Biochemist: The target is a co-chaperone DjlA N-terminal domain-containing protein from a Chitinophagales bacterium: MEENYIPKTEQEAWVGILFSCMASDMKLQDIETDVFTQTITKKEIFKSVLILPVYRDIMFAHSKAGSKGLIDICKSKISIDYTKTLFAIACEIVFADGKEAYMEDDMLHYLADALQIIKADKEKIIEVIRIKNKGNKLVEM

The starting binder is a nanobody, numbered sequentially along its chain: DVQLQASGGGSVQAGGSLRLSCVASQNLPEYATLGWYRQVPGSQRERVALIFFGFPKYAGSVEGRFTISRDNAKNSIYLQMNNLKPEDSAVYYCRAWDGRAYWGQGTQVTVSS

The two are predicted to dock like this:
Amino acid sequence: MEENYIPKTEQEAWVGILFSCMASDMKLQDIETDVFTQTITKKEIFKSVLILPVYRDIMFAHSKAGSKGLIDICKSKISIDYTKTLFAIACEIVFADGKEAYMEDDMLHYLADALQIIKADKEKIIEVIRIKNKGNKLVEM
Amino acid sequence: DVQLQASGGGSVQAGGSLRLSCVASQNLPEYATLGWYRQVPGSQRERVALIFFGFPKYAGSVEGRFTISRDNAKNSIYLQMNNLKPEDSAVYYCRAWDGRAYWGQGTQVTVSS
């Protein structure tokens, strides 16, 4: 019997979900990996996370379950109070380059459904990230 | 302020090997994203290899031929390039990212047919 991955903490589940959204297109563009890394290393919620061991476990679980499968494994650890916060962070990572802000993203919609975020809130969050990302097109960047 | 110094470029015949080195002036955190990029004049810089949280990724055009590695004791990042082809000719740059990007100045690789 193969060992099934189960996140030990809510924070580990957050990392699993964010990785799944970032990795779903398989390109891992620099802007996405930079934003993911900054998120995991700088945000207060991840302060106690042992980043390298957690990332190793998540990458292995993702290779076995895929992005949707890993979201399914992790979703039960997410507190109801934080589902929209997590979704917003996922959008920030996935839309980091600004080019895909308006497109239907299959993985983000899967995540919203998995976290039971209603359509109205999902659409508002995506639109706020789109508005915020207009600054990412500054020429000097 | 981190400075990166790339070296190890040179001329080699097709099928040959080179090893590029990139030395950081300070320790980089273990989570730093490390990469090698290349650029041919008139083209955009392209990523050929990346270490992301300790795991390597490669561009399809170099997979199986190039190996990126890190030596923390020497603050160094390496690119082992085997079975080189003329289309691998470029200036190679190393990059480190730990919250801001640091770039090396580049080292020329020339592969003759």

Where does it sit?

Structural biologist: All structures and binding effects here are computed, not measured. The mostly helical site has an acidic patch at target D30 and D34, beside a largely hydrophobic surface including F36, I51, Y55 and M59. The nanobody uses all three CDRs, plus framework Y37 and R47. Each variant is compared with the template, the best design so far.

Biochemist: What about F55W+W97R? F55 in CDR2 touches target Y55, R56 and M59; W97 in CDR3 touches target D34, T37 and Q38.

Structural biologist: It ranks lower. The new tryptophan shifts to target F19 and L28, keeping M59. R97 forms a salt bridge with target D34, but binder R95 loses its bridge to D30, so the arginines may compete.

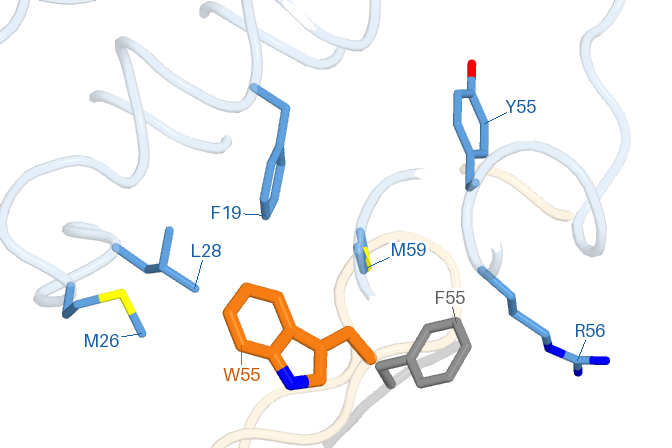
F55W near target F19, L28, Y55 and M59, with the old side chain gray, the new one orange and target residues blue. Throughout, dashed lines are the polar contacts of just the one model drawn; the text counts only contacts that most of the models share.

Biochemist: And E30F+F52Y? E30 in CDR1 touches target L52; F52 in CDR2 lies against target M22, T33, F36 and Y55.

Structural biologist: It scores far below the template, with no reliable placement. A hydroxyl may be awkward in that mostly nonpolar spot, but either swap could be responsible.

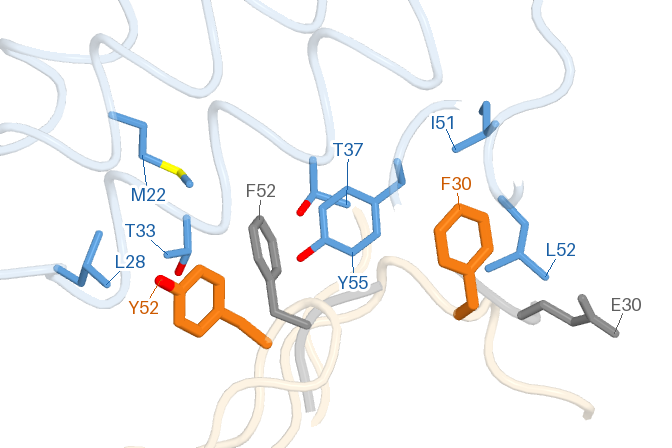
E30F+F52Y near target M22, T33, L52 and Y55.

Biochemist: What of F52L+W97F, at those same CDR2 and CDR3 contacts?

Structural biologist: It is predicted to bind more tightly and becomes the template. Binder L52 keeps target T33 and Y55, F97 keeps D34 and T37, and binder F53 gains T41. Smaller hydrophobic side chains may let the loops settle better, though neither swap can be credited alone.

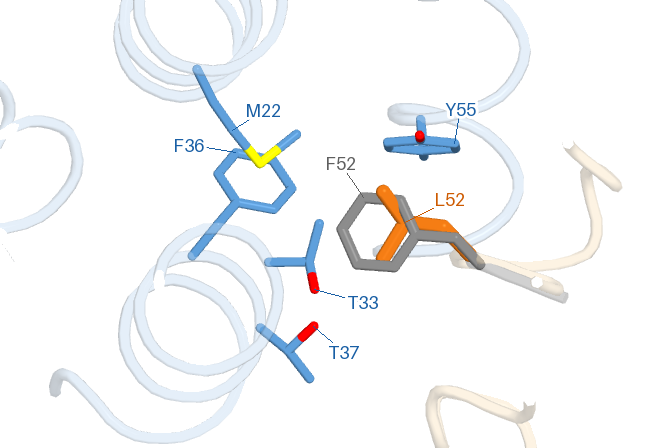
F52L near target M22, T33, F36 and Y55.

Biochemist: Then E30L+F97R? Binder E30 touches target L52, and F97 covers target D34 and T37.

Structural biologist: The calculation strongly disfavors it. Binder L30 finds no lasting partner. R97 pairs with target D30 and D34, but gives up T37, and binder Y37 loses its hydrogen bond to D30. The added salt bridges apparently cannot repay those losses.

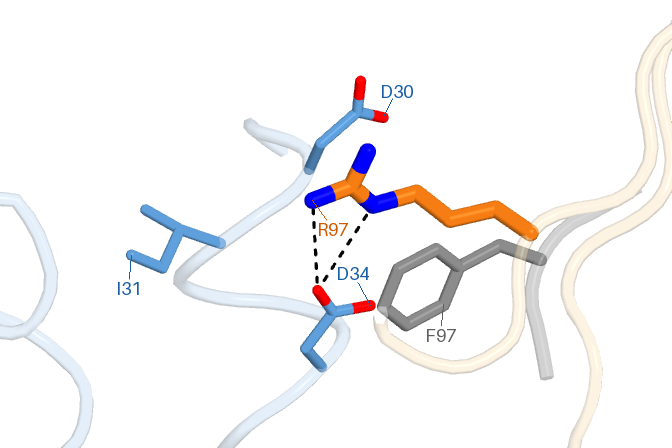
F97R near target D30 and D34, with the old binder laid onto the new pose.

Biochemist: How about L52R+F53W in CDR2? Binder L52 meets target T33 and Y55, while F53 nestles among target F36, T37, I40, T41, I51, L52 and Y55.

Structural biologist: It ranks far lower, and its position is uncertain. Charge and extra bulk probably both suit this hydrophobic surface poorly.

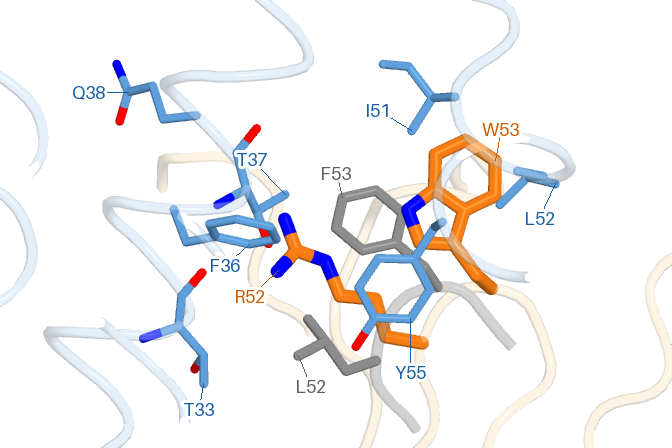
L52R+F53W near target T33, F36, I51 and Y55, with the variant laid onto the earlier pose.

Biochemist: And K57V+F97W? K57 in CDR2 rests on target L28, and F97 on D34 and T37.

Structural biologist: That is a poorer predicted binder. V57 still touches target L28. W97 hydrogen-bonds to the target's D34 backbone but loses T37, so the larger ring may fit less well.

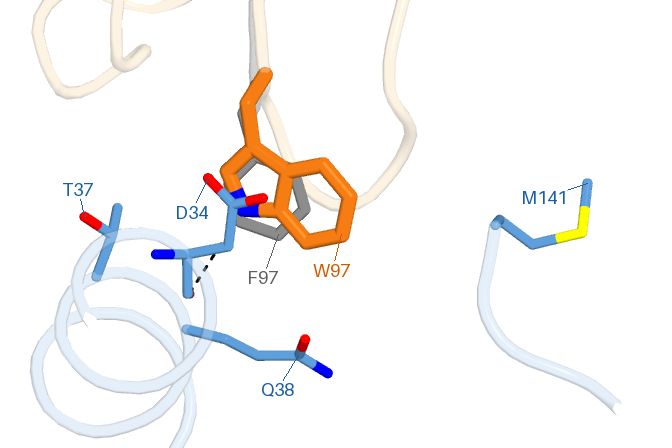
F97W near target D34, T37 and Q38.

Biochemist: What about F55Y+K57I, where the old residues touch target Y55, R56, M59 and L28?

Structural biologist: It scores level with the template, which stays. The new tyrosine keeps target Y55 and M59, and I57 keeps L28. Preserving that nonpolar packing may be enough to break even.

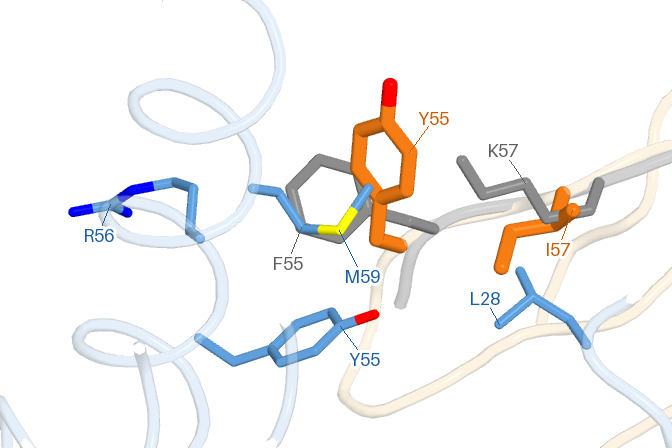
F55Y+K57I near target L28, Y55, R56 and M59.

Biochemist: And F53A+R95D? F53 fills the hollow around target F36 and I51; R95 in CDR3 forms a salt bridge with target D34.

Structural biologist: It is heavily disfavored, with no trustworthy pose. Alanine would leave the hollow empty, and aspartate would face like charges. Either could explain it.

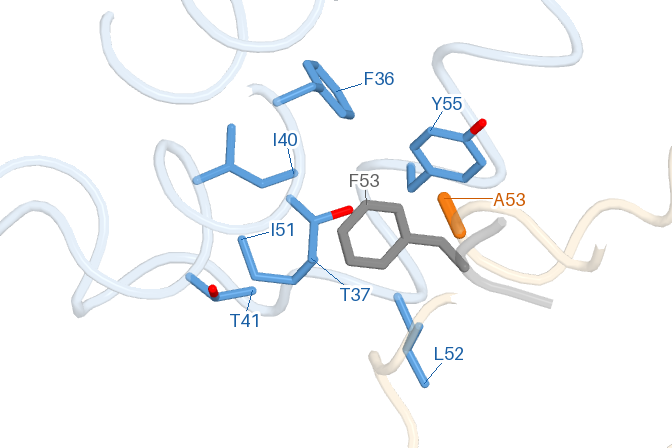
F53A near target F36, I40, I51 and Y55, with the variant laid onto the earlier pose.

Biochemist: What of F55V+K57M, again replacing contacts with target Y55, R56, M59 and L28?

Structural biologist: This ranks higher and is the new template. V55 retains target Y55 and M59, M57 lies on L28, and binder L52 now reaches F36. A compact residue beside a long, uncharged one may let CDR2 seat more snugly.

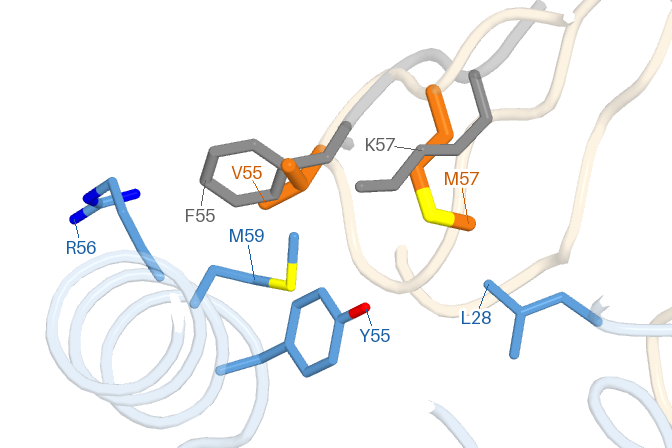
F55V+K57M near target L28, Y55, R56 and M59.

Biochemist: Then M57V+R95K? M57 touches target L28, while R95 lies against D30 and pairs with D34.

Structural biologist: Predicted binding is much weaker. K95 bridges both target aspartates, but V57 only grazes L28, and binder L52 loses F36. Valine may be too short, or lysine may lack arginine's broad packing surface.

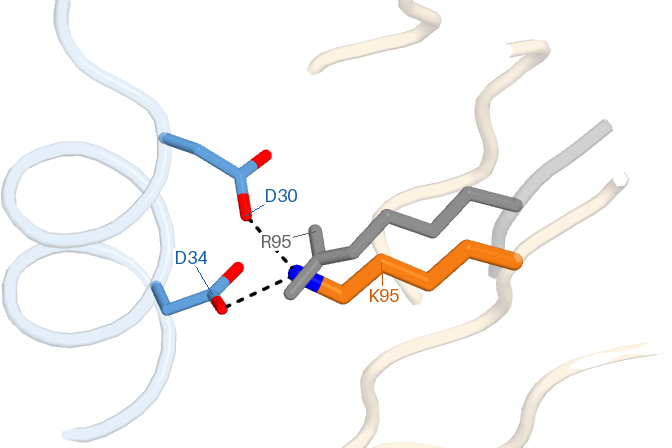
R95K near target D30 and D34.

Biochemist: How about Y31F+F97Y? Y31 in CDR1 touches target T41, and F97 touches D34 and T37.

Structural biologist: The ranking is essentially unchanged, so the template stays. F31 adds target T37, and Y97 adds a hydrogen bond to Q38. Both rings keep their packing, which may matter more than the hydroxyls.

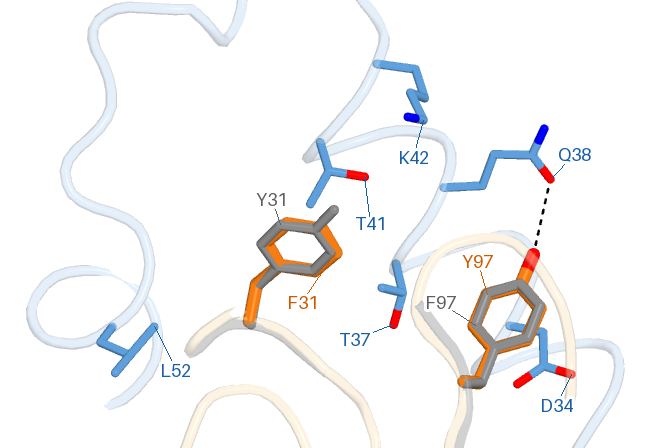
Y31F+F97Y near target D34, T37, Q38 and T41.

Biochemist: And F53M+F97D, replacing the rings in the target's F36 hollow and over its D34 and T37?

Structural biologist: It scores far below the template, without a dependable pose. Methionine may fill the hollow less well than a rigid ring, and D97 would probably repel target D34.

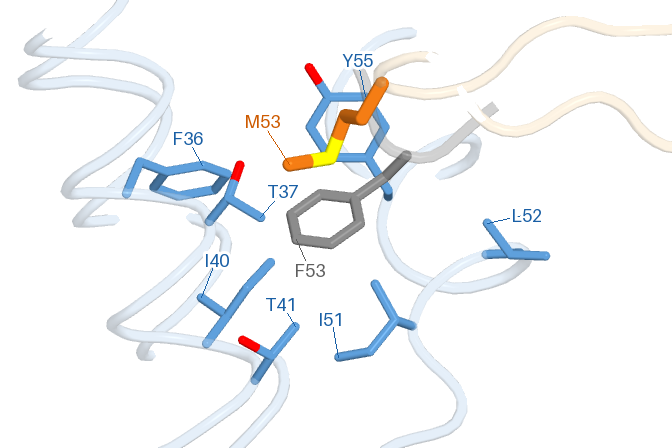
F53M near target F36, I40, I51 and Y55.

Biochemist: What about Y31H+V55A? Y31 rests on target T41, and V55 on target Y55 and M59.

Structural biologist: That is a much poorer predicted binder. Both new residues keep those partners, though binder F97 loses target T37. Less hydrophobic surface may contribute, but the contacts hardly explain so large a drop.

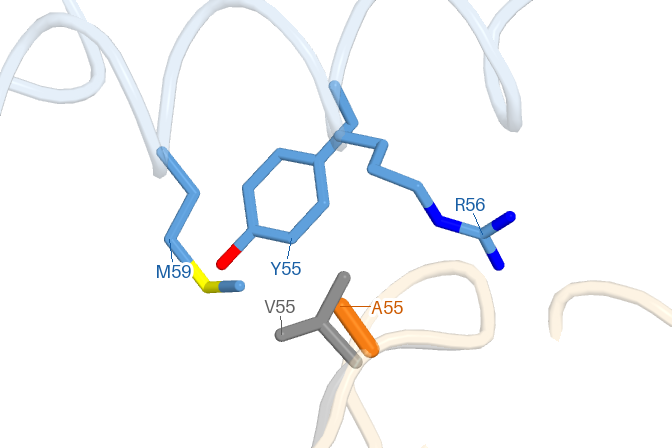
V55A near target Y55, R56 and M59.

Biochemist: And R95T+F97W, where CDR3 meets target D30, D34 and T37?

Structural biologist: It ranks far lower, with no convincing placement. The starting design accommodates W97, so I suspect the loss of R95's salt bridge.

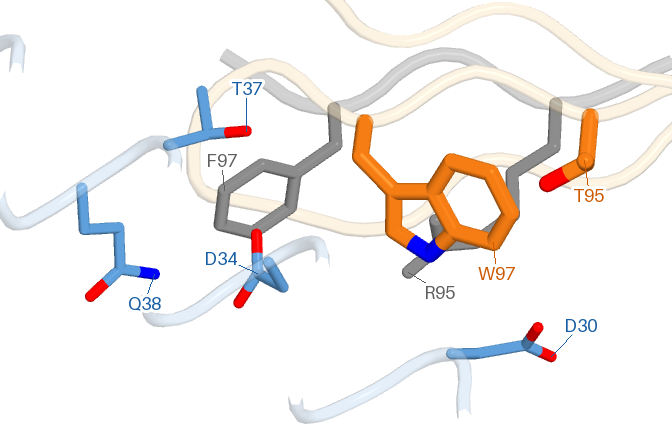
R95T+F97W near target D30, D34, T37 and Q38.

Biochemist: What of L50N+F97H? L50 in CDR2 just brushes target T33, and F97 covers D34 and T37.

Structural biologist: The calculation strongly disfavors it and cannot place it reliably. Both swaps add polarity, which could weaken packing on the target or unsettle the nanobody's own loop.

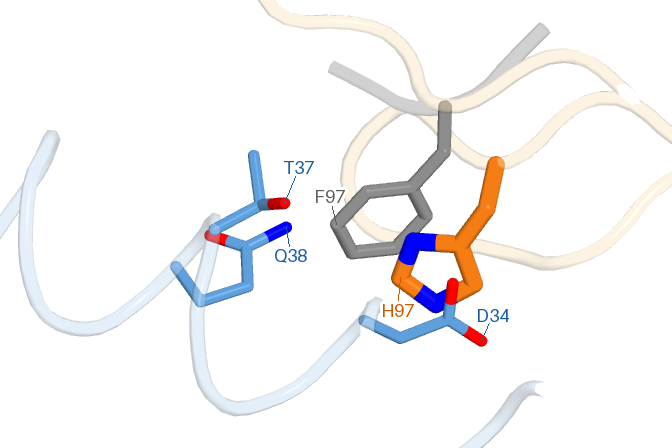
F97H near target D34, T37 and Q38.

Biochemist: And L52R+F53D? Binder L52 touches target T33, F36 and Y55, and F53 occupies the adjoining hollow.

Structural biologist: It is predicted to bind far more weakly, and the pose changes. R52 touches target F19 and hydrogen-bonds to H62 and the M59 backbone, while D53 hydrogen-bonds to S63. Burying two charges in the original site is probably too costly.

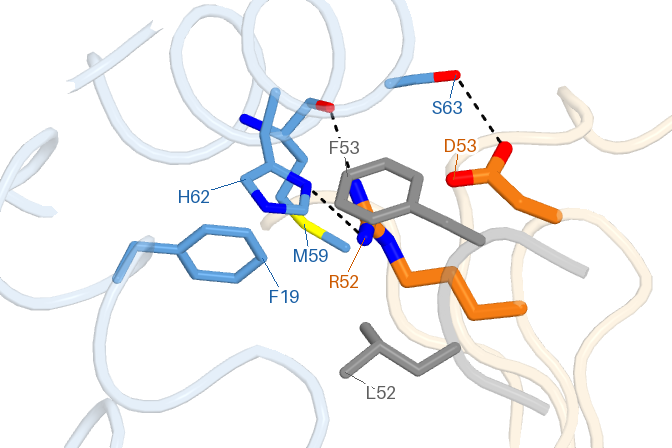
L52R+F53D near target F19, M59, H62 and S63, with the old binder laid onto the new pose.

Biochemist: Which design is best overall?

Structural biologist: The one carrying F52L+F55V+K57M+W97F, which ranks far above the start and has a confidently predicted interface: DVQLQASGGGSVQAGGSLRLSCVASQNLPEYATLGWYRQVPGSQRERVALILFGVPMYAGSVEGRFTISRDNAKNSIYLQMNNLKPEDSAVYYCRAFDGRAYWGQGTQVTVSS

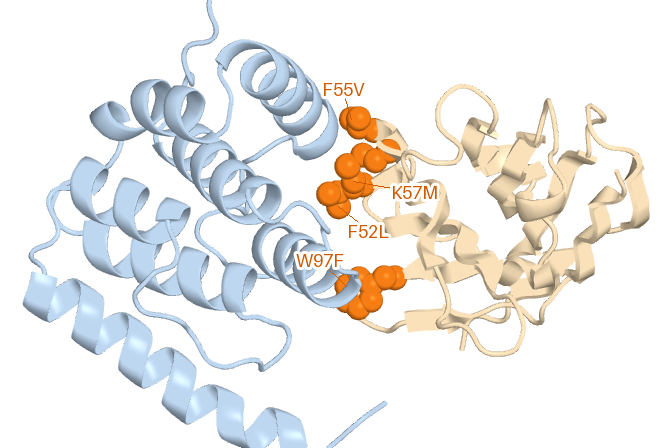
The final complex, with the target pale blue, the binder pale orange and side chains that differ from the start as orange spheres.

Biochemist: So what does this target want from a binder?

Structural biologist: The predictions favor a hydrophobic CDR2: F53 in the hollow lined by target F36, I40, I51 and Y55, leucine beside it at 52, valine at 55 against target M59, and methionine at 57 on target L28. At the acidic patch, they favor binder R95 pairing with D34, while binder Y37 and R47 hold D30. Binder positions 31 and 97 suit phenylalanine or tyrosine over target T41 and T37, where binder T33 adds a hydrogen bond.

Avoid charge at binder 52, 53 or 97, replacing F53 or R95, and shrinking to alanine at 55 or valine at 57. Since the swaps come in pairs, each preference is an inference, but extra salt bridges repeatedly fail to compensate for lost packing in these predictions.